Greasy Patches and Arginines: Designing a Binder for a HicB Antitoxin

Some binding sites ask for one kind of chemistry. This one asks for two at once. Part of the surface is greasy and shallow, and it rewards side chains that can cover it and shed water. Around it sit several arginines, long, flexible and positively charged, which can pair with acids, lie flat against aromatic rings, or repel a badly placed positive charge. A binder has to satisfy both, and a residue that suits one neighbor may fail the next.

The target was a HicB family antitoxin from a type II toxin-antitoxin system of Gammaproteobacteria, and the binder was a 76-residue miniprotein. Every structure and every verdict on binding below was computed; nothing was measured.

Target sequence: MQIAYPVELTKSHRSVSIAFPDLPDASTKCAAGQEGDAAIALLVDGLEQCIKERSEIPRPSRRRGCPLVEPPVLVSAKVALYQAMQENGLSNVALAHELGTVEGTVRRMIDLRHRSHVDQVEAALALLGKRLIVTVRRT
Starting binder: QTVAEKFEEAFEEAMEEYNGEDVTISFPLEGGFFEEIPFSKKDFEELKRLYKEKGLSPEELFEAAEEIWDESLAKQ

Predicted starting complex, target first:
């Protein structure tokens, strides 16, 4: 699944309202010019909430007139790991057993705020039959 | 560079790489945002034909691409 979500931006005089239609309760306001950073932060907050609640990560919709936002690469990898665990019905403990490690290690690997080594996340994904593909685009 | 010009640049790259399959054109916007417009192979070929034959400006190309996308969304 592509981890890129449509965002609604509504400009007023000196501020921008930001909302992600696919994520529950994901809205905020920021100063004009800060909407890129604010949108990324809001997206990460919404994804984090889904993981904390152990709910399904909402599928991104396609929406005419809405630009797309991606979270940072490590966050994307962690969301992918969480989704692969859900697909396989694996708890943190069960995955930790398969990796030969402790539950806390898995917990940190799906904690979007933790600075995990990407190779650990890749190894866990590979165990679950997933491989990350990296694409680089012009900005 | 305008949004339409950014789309045109991505569209030209897509034409160069085209292999007869469905195409999604991804192009950057300001502020770290981006946009993607999906095309069936049929729609992409038609847009390519219009662009080449009518010499569309970037703005005309982008508008045509958006119209094709709107029609595609309406049919789903």
């Amino acid at each position: 699944m592509q981890i890129a979500y449509p965002v609604e931006l509504t400009k007023s005089h000196r501020s921008v309202s930001i909302a992600f239609p696919d994520l529950p309760d994901a809205s905020t306001k920021c100063a004009a010019g800060q909407e890129g950073d604010a949108a990324i932060a809001l997206l990460v907050d919404g994804l984090e909430q889904c993981i904390k609640e152990r709910s399904e990560i909402p599928r991104p919709s396609r929406r005419r007139g809405c630009p797309l936002v991606e979270p940072p690469v490590l966050v994307s990898a962690k969301v992918a790991l969480y989704q692969a665990m859900q697909e396989n019905g694996l708890s943190n403990v069960a995955l930790a057993h398969e990796l030969g490690t402790v539950e806390g290690t898995v917990r940190r690997m799906i904690d979007l705020r933790h600075r995990s080594h990407v190779d650990q996340v890749e190894a866990a994904l590979a165990l679950l039959g997933k491989r990350l593909i990296v694409t680089v685009r012009r900005t | 560079q305008t949004v339409a010009e950014k789309f045109e640049e991505a569209f030209e790259e897509a034409m160069e790489e085209y292999n007869g399959e469905d195409v999604t054109i991804s192009f950057p916007l300001e502020g770290g945002f981006f946009e993607e417009i999906p095309f069936s192979k049929k729609d992409f070929e038609e847009l390519k034909r219009l662009y080449k034959e009518k010499g569309l400006s970037p703005e005309e190309l982008f508008e045509a691409a958006e119209e094709i996308w709107d029609e595609s969304l309406a049919k789903q």

On the target, V7, L9, A39, P67 and V69 formed most of the greasy patch, with L68 beside it. The arginines were R62, R63 and R64 in one loop and R137 and R138 near the chain's end. In the starting binder, F33 covered the patch and its neighbor F34 lay along the target's L68. Acids on the binder faced the arginines: E9 paired with R138, E36 with R62, and E66 and D70 with R64. Each candidate below altered the working design, meaning the best so far, and replaced it only if predicted to bind better.

The first candidate carried L29I/F33Q/F34V. L29 had rested on the target's P67, F33 on the greasy patch, and F34 on A4, L68, E70 and R137, with a backbone hydrogen bond to L68. Change: L29I/F33Q/F34V. Predicted effect on the binder's hold on the target: much looser. The model settled on no reliable placement, so there were no new contacts to read. A likely reason is that polar Q33 and the smaller V34 covered the greasy surface poorly.

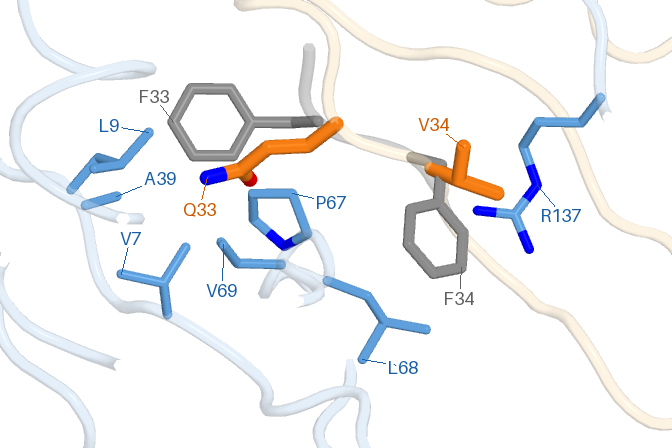
Close-up of F33Q and F34V laid onto the earlier design's pose, with the old side chains gray, the new ones orange, and target residues including V7, L9, P67, L68 and V69 blue. These views use one predicted model apiece and draw its polar contacts as dashes; the text goes by what most predictions agree on, which may be fewer bonds.

The next candidate combined P28A/E36V/D70N. P28 had touched the target's T139, E36 had hydrogen-bonded to Q2 and paired with R62, and D70 had paired with R64. The binder bearing P28A/E36V/D70N was predicted to underperform the working design. A28 kept T139, V36 lay against R62 and L68 with a hydrogen bond from its backbone to R62, and N70 hydrogen-bonded to R64. Contacts from L29 and W69 disappeared. Losing two charge pairs at once may have contributed, though the three replacements cannot be separated.

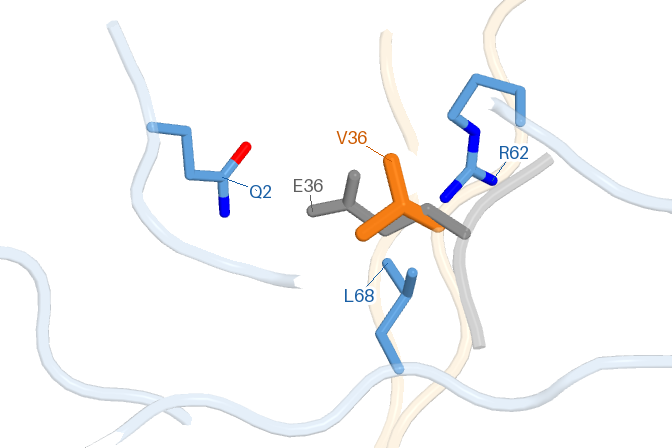
Close-up of E36V near the target's Q2, R62 and L68.

L29V/F33A/E36D came next, again touching P67, the greasy patch, and the Q2 and R62 pair respectively. In the predictions, L29V/F33A/E36D left the binder's hold on the target far looser than the working design's. Once more no dependable pose emerged. Alanine is greasy but small, so it probably left much of the patch uncovered, even though E36D kept its negative charge.

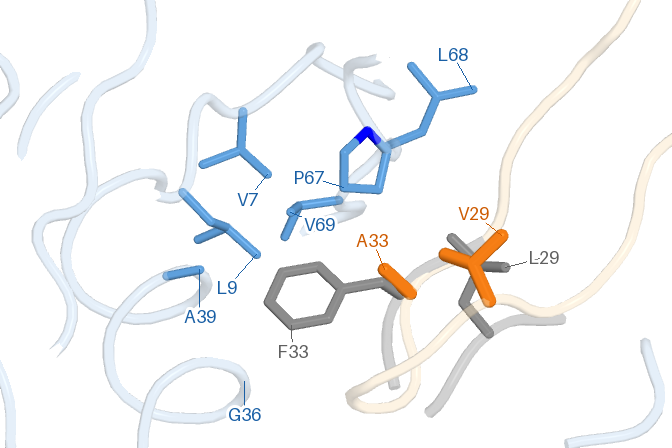
Close-up of L29V and F33A laid onto the earlier design's pose, near the target's V7, L9, A39, P67 and V69.

The following candidate changed three acids, E12L/E35R/E67D, none of which had held a steady contact with the target. Swap in E12L/E35R/E67D and the binder was predicted to end up a stronger one, so all three were carried forward. Only R35 showed a new contact, lying against the target's G65. Its long side chain could plausibly reach the loop, but the contacts do not show what L12 or D67 contributed.

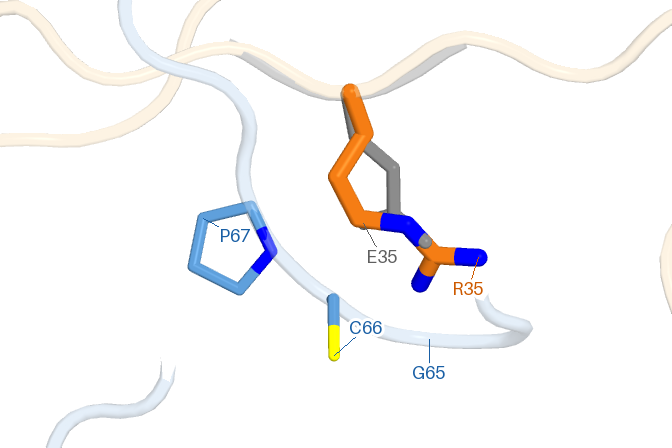
Close-up of E35R near the target's G65, C66 and P67.

Now consider F34S/R35G/P38T. In the working design F34 covered L68, V69, E70 and R137 and kept its backbone hydrogen bond to L68, while R35 lay on G65 and P38 on R62. The F34S/R35G/P38T variant was expected to bind the target much less tightly than the working design. It gave no trustworthy placement. Serine and glycine offer far less side chain than phenylalanine and arginine, which probably stripped two neighboring contacts together.

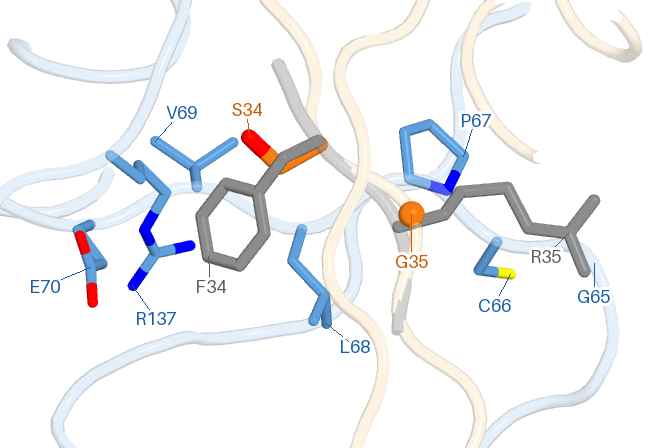
Close-up of F34S and R35G laid onto the earlier design's pose, near the target's G65, P67, L68, V69 and R137.

Another candidate brought in S26Y/P28Y/D70Q. S26 had hydrogen-bonded to the target's R137, P28 had touched T139, and D70 had paired with R64. Change: S26Y/P28Y/D70Q. Predicted effect on the binder's hold on the target: tighter. All three replacements joined the working design. Y26 kept the hydrogen bond and also lay against R137, Y28 covered R137 and T139, and Q70 hydrogen-bonded to R64. Elsewhere D67 now paired with R64, while L29 lost P67. A fair inference is that aromatic rings suit the flat, charged end of an arginine, though the three replacements arrived together.

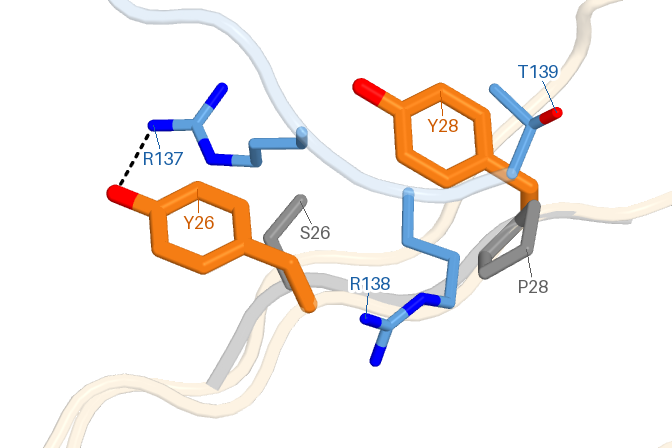
Close-up of S26Y and P28Y near the target's R137, R138 and T139.

On the third helix, E63D/W69Y altered a residue that only grazed the target's R64 and a tryptophan that lay across R62 and R63. The binder bearing E63D/W69Y was predicted to fall far short of the working design. D63 made no steady contact and Y69 only brushed R62. Contacts from Y26 and E66 also went. Tyrosine's smaller ring probably covered less of the arginines, but E63D may share the blame.

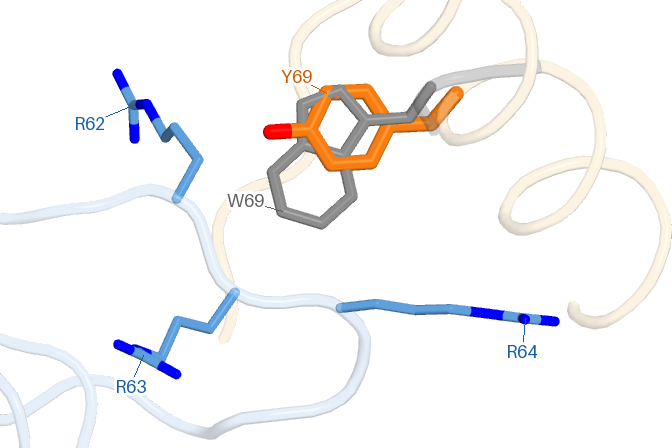
Close-up of W69Y near the target's R62, R63 and R64.

F34S/R35V/E63K returned to the second strand. F34 lay on L68, V69 and E70, R35 on G65 and P67, and E63 grazed R64. By prediction, F34S/R35V/E63K left the hold of the binder on the target far looser than before. The whole pose shifted. S34 kept only the backbone hydrogen bond to L68, V35 held nothing steadily, and K63 sat close to R64, where two positive charges would be expected to repel.

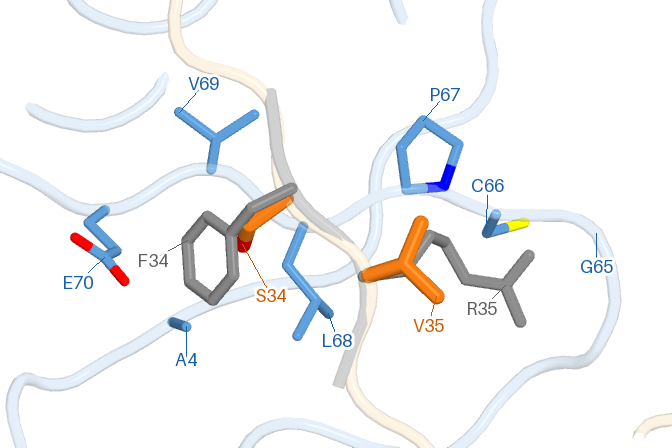
Close-up of F34S and R35V near the target's G65, P67, L68, V69 and E70.

The next pair, V3E/E13K, sat on the first helix. V3 had no steady contact, and E13 paired with the target's R138. Swap in V3E/E13K and the binder was predicted to come out stronger, so both were kept. E3 still touched nothing steadily, and K13 only grazed R138. Meanwhile the binder's E36 gained a charge pair with R137, although Y26 lost its hydrogen bond there. These contacts do not clearly explain the gain, since a direct charge pair was given up.

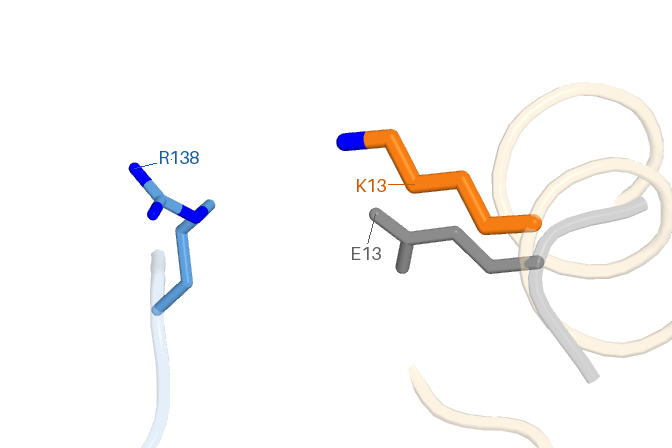
Close-up of E13K near the target's R138.

F33N/R35H then tested the patch and the loop together: F33 covered V7, L9, E35, G36, A39 and V69 of the target, and R35 lay on G65 and P67. The F33N/R35H variant was expected to bind the target far less tightly than the working design. No firm pose came out. Asparagine is small and polar, a probable mismatch for a greasy surface.

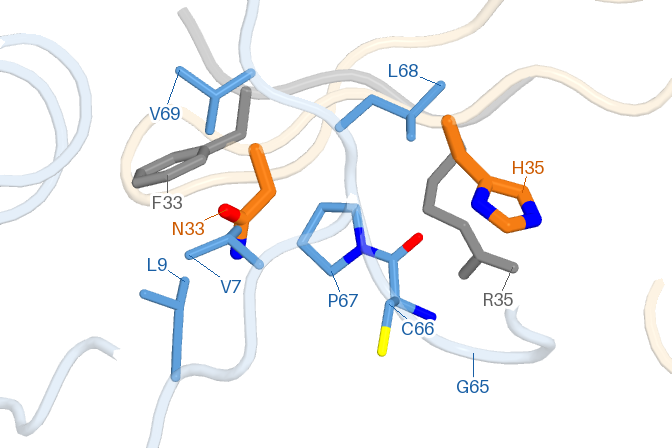
Close-up of F33N and R35H laid onto the earlier design's pose, near the target's V7, L9, G65, P67 and V69.

Y28H/F33L/E66D was gentler in character. Y28 covered R137 and T139, F33 the patch, and E66 lay on R64. Change: Y28H/F33L/E66D. Predicted effect on the binder's hold on the target: much looser. H28 kept T139 but lost R137, and L33 kept only V69. D66 gained a charge pair with R64, while E63 lost its own. Leucine is greasy, yet it is smaller than phenylalanine and probably could not span the patch.

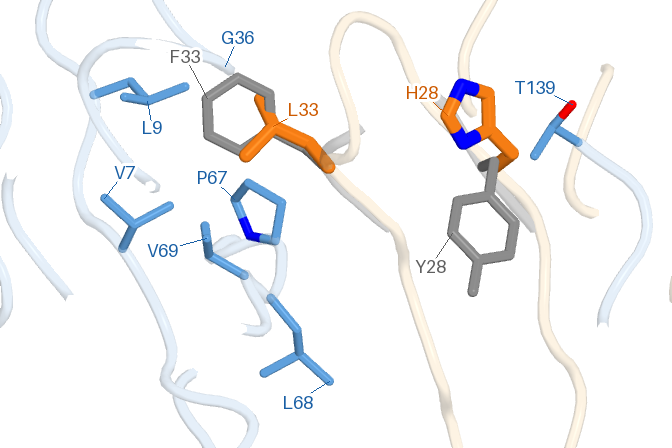
Close-up of Y28H and F33L near the target's V7, L9, G36, V69 and T139.

In L29W/R35S/E36S, L29 had merely grazed P67, R35 lay on G65 and P67, and E36 paired with R137. The binder bearing L29W/R35S/E36S was predicted to do far worse than the working design. W29 settled on P67 and E66 paired with R64, but S35 only skimmed C66 and P67, and S36 only skimmed L68. The short serines probably gave up more than the tryptophan returned.

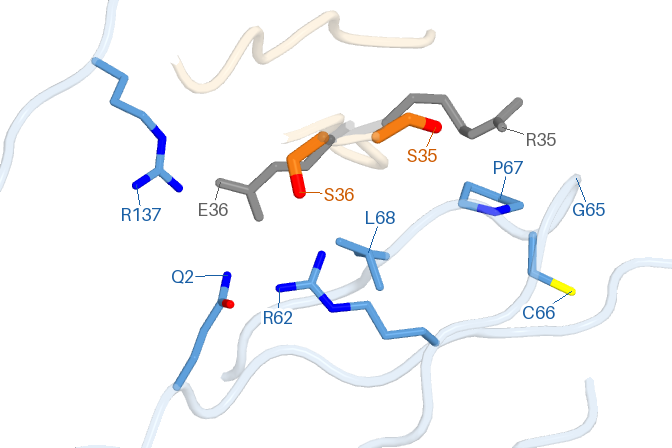
Close-up of R35S and E36S near the target's R62, G65, P67, L68 and R137.

Y26K/E63K placed two positive charges near arginines. Y26 had lain on R137, and E63 had paired with R64. In the models, Y26K/E63K left the binder's hold on the target far looser than the working design's. K26 just skimmed the target's E70, K63 held nothing steadily, and E36 lost its pair with R137. Lysine has no ring to lay on an arginine and shares its charge, which probably hurt.

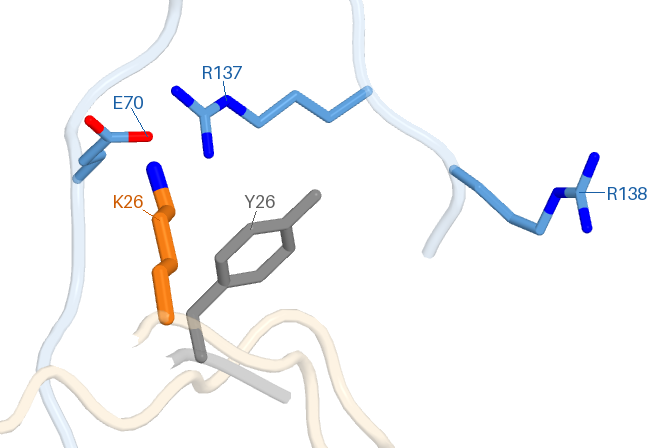
Close-up of Y26K near the target's E70, R137 and R138.

Y28Q/F33N/F34N removed three aromatic residues: Y28 from R137 and T139, F33 from the patch, and F34 from L68, V69 and E70. Swap in Y28Q/F33N/F34N and the binder was predicted to end up far weaker. The model offered no pose worth reading. Polar amides in place of rings probably left the greasy surface poorly covered.

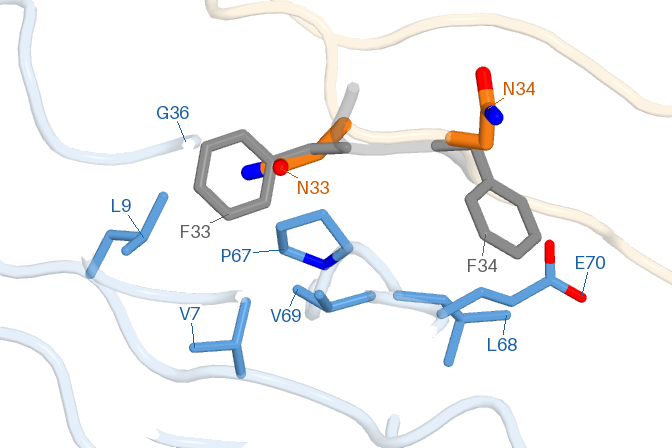
Close-up of F33N and F34N laid onto the earlier design's pose, near the target's V7, L9, P67, L68 and V69.

F33H/R35L kept a ring at one position and a greasy chain at the other, replacing residues that covered the patch and the G65 and P67 loop. The F33H/R35L variant was expected to bind the target much less tightly than the working design. H33 held G36, P67 and V69 but lost V7, L9, E35 and A39, while L35 kept P67 alone. L29 and E66 gained contacts without rescuing the prediction. Histidine's smaller, more polar ring is a likely weakness here.

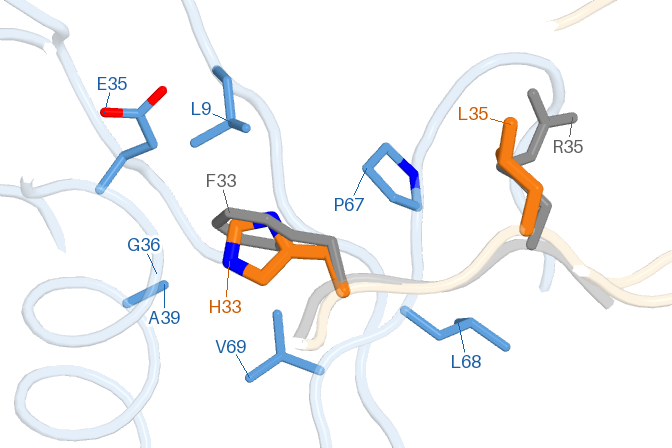
Close-up of F33H and R35L near the target's L9, G36, A39, P67 and V69.

F33N/W69Y paired the patch residue with the tryptophan that lay on R62 and R63. Change: F33N/W69Y. Predicted effect on the binder's hold on the target: much looser. No stable placement emerged, so the contacts cannot divide the loss between them. Asparagine's polarity on the greasy patch is again a plausible cause.

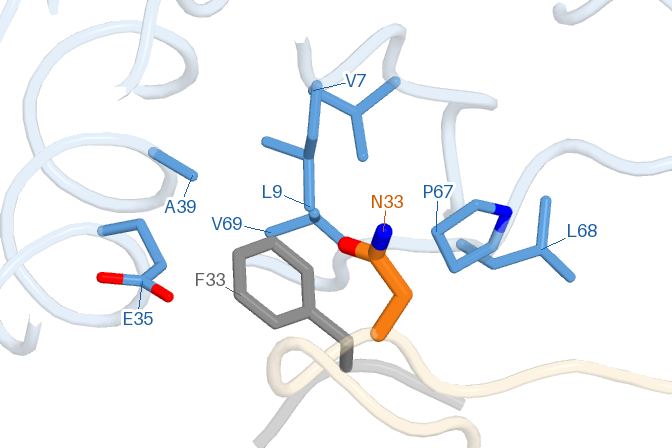
Close-up of F33N laid onto the earlier design's pose, near the target's V7, L9, A39, P67 and V69.

Y26E/F34S/R35G gave the residue on R137 an acid, which might seem a natural partner for arginine, while F34 and R35 gave up their long side chains over L68, V69, E70, G65 and P67. The binder bearing Y26E/F34S/R35G was predicted to perform far below the working design. No pose could be relied on. Any benefit from E26's charge was evidently not enough, probably because the strand lost so much side chain.

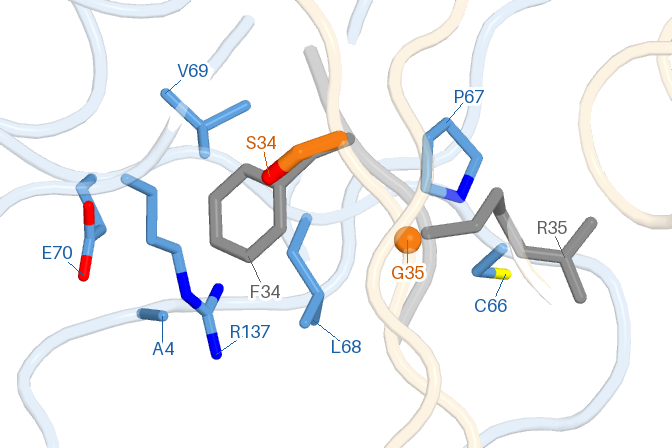
Close-up of F34S and R35G laid onto the earlier design's pose, near the target's P67, L68, V69, E70 and R137.

T24Q/R35F/E36W put two large aromatics side by side. T24 had grazed R137, R35 lay on G65 and P67, and E36 paired with R137. T24Q/R35F/E36W was predicted to leave the hold of the binder on the target about as it was, so the working design stayed unchanged. F35 covered G65, C66 and P67, and W36 lay on L68, while Q24 held nothing steadily. The added greasy contact may have offset the lost charge pair.

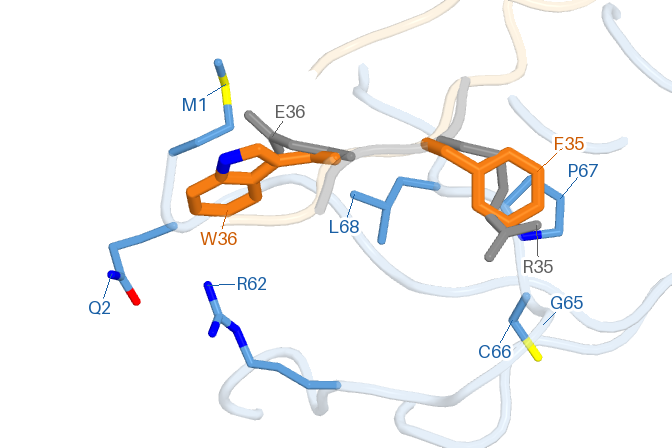
Close-up of R35F and E36W near the target's R62, G65, C66, P67 and L68.

The overall best was therefore the design that took in V3E/E13K, which also carried E12L/E35R/E67D and S26Y/P28Y/D70Q. It was predicted to bind far better than the starting binder.

Best design: QTEAEKFEEAFLKAMEEYNGEDVTIYFYLEGGFFREIPFSKKDFEELKRLYKEKGLSPEELFEAAEDIWQESLAKQ

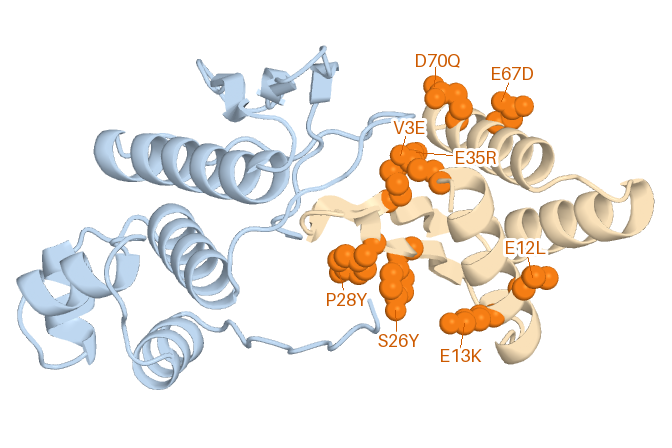
The whole final complex, with the target pale blue, the binder pale orange, and the side chains that differ from the start shown as orange spheres.

What does this target want from a binder? The predictions favor phenylalanine at position 33, over the patch formed by V7, L9, A39 and V69. Glutamine, alanine, asparagine, leucine and histidine all appeared there in much weaker candidates, though always with other replacements. They likewise favor phenylalanine at 34, against L68 and V69; valine, serine and asparagine fared badly in company. Position 35 wants reach across G65 and P67. Arginine served, and phenylalanine held level in its group, while glycine, valine, serine, histidine and leucine appeared only in losing ones.

Toward the arginines, the predictions favor tyrosine at 26 and 28, near R137, and tryptophan at 69, over R62 and R63. Acids at 63 and 67 can pair with R64, but an acid is not needed everywhere: glutamine at 70 came in with a gain, and tryptophan at 36 with no clear change. What to avoid is small or polar side chains over the greasy patch, and lysine at 26 or 63, close to the target's arginines. Because the replacements were tested in groups, these remain preferences for whole combinations more than proven rules for single residues.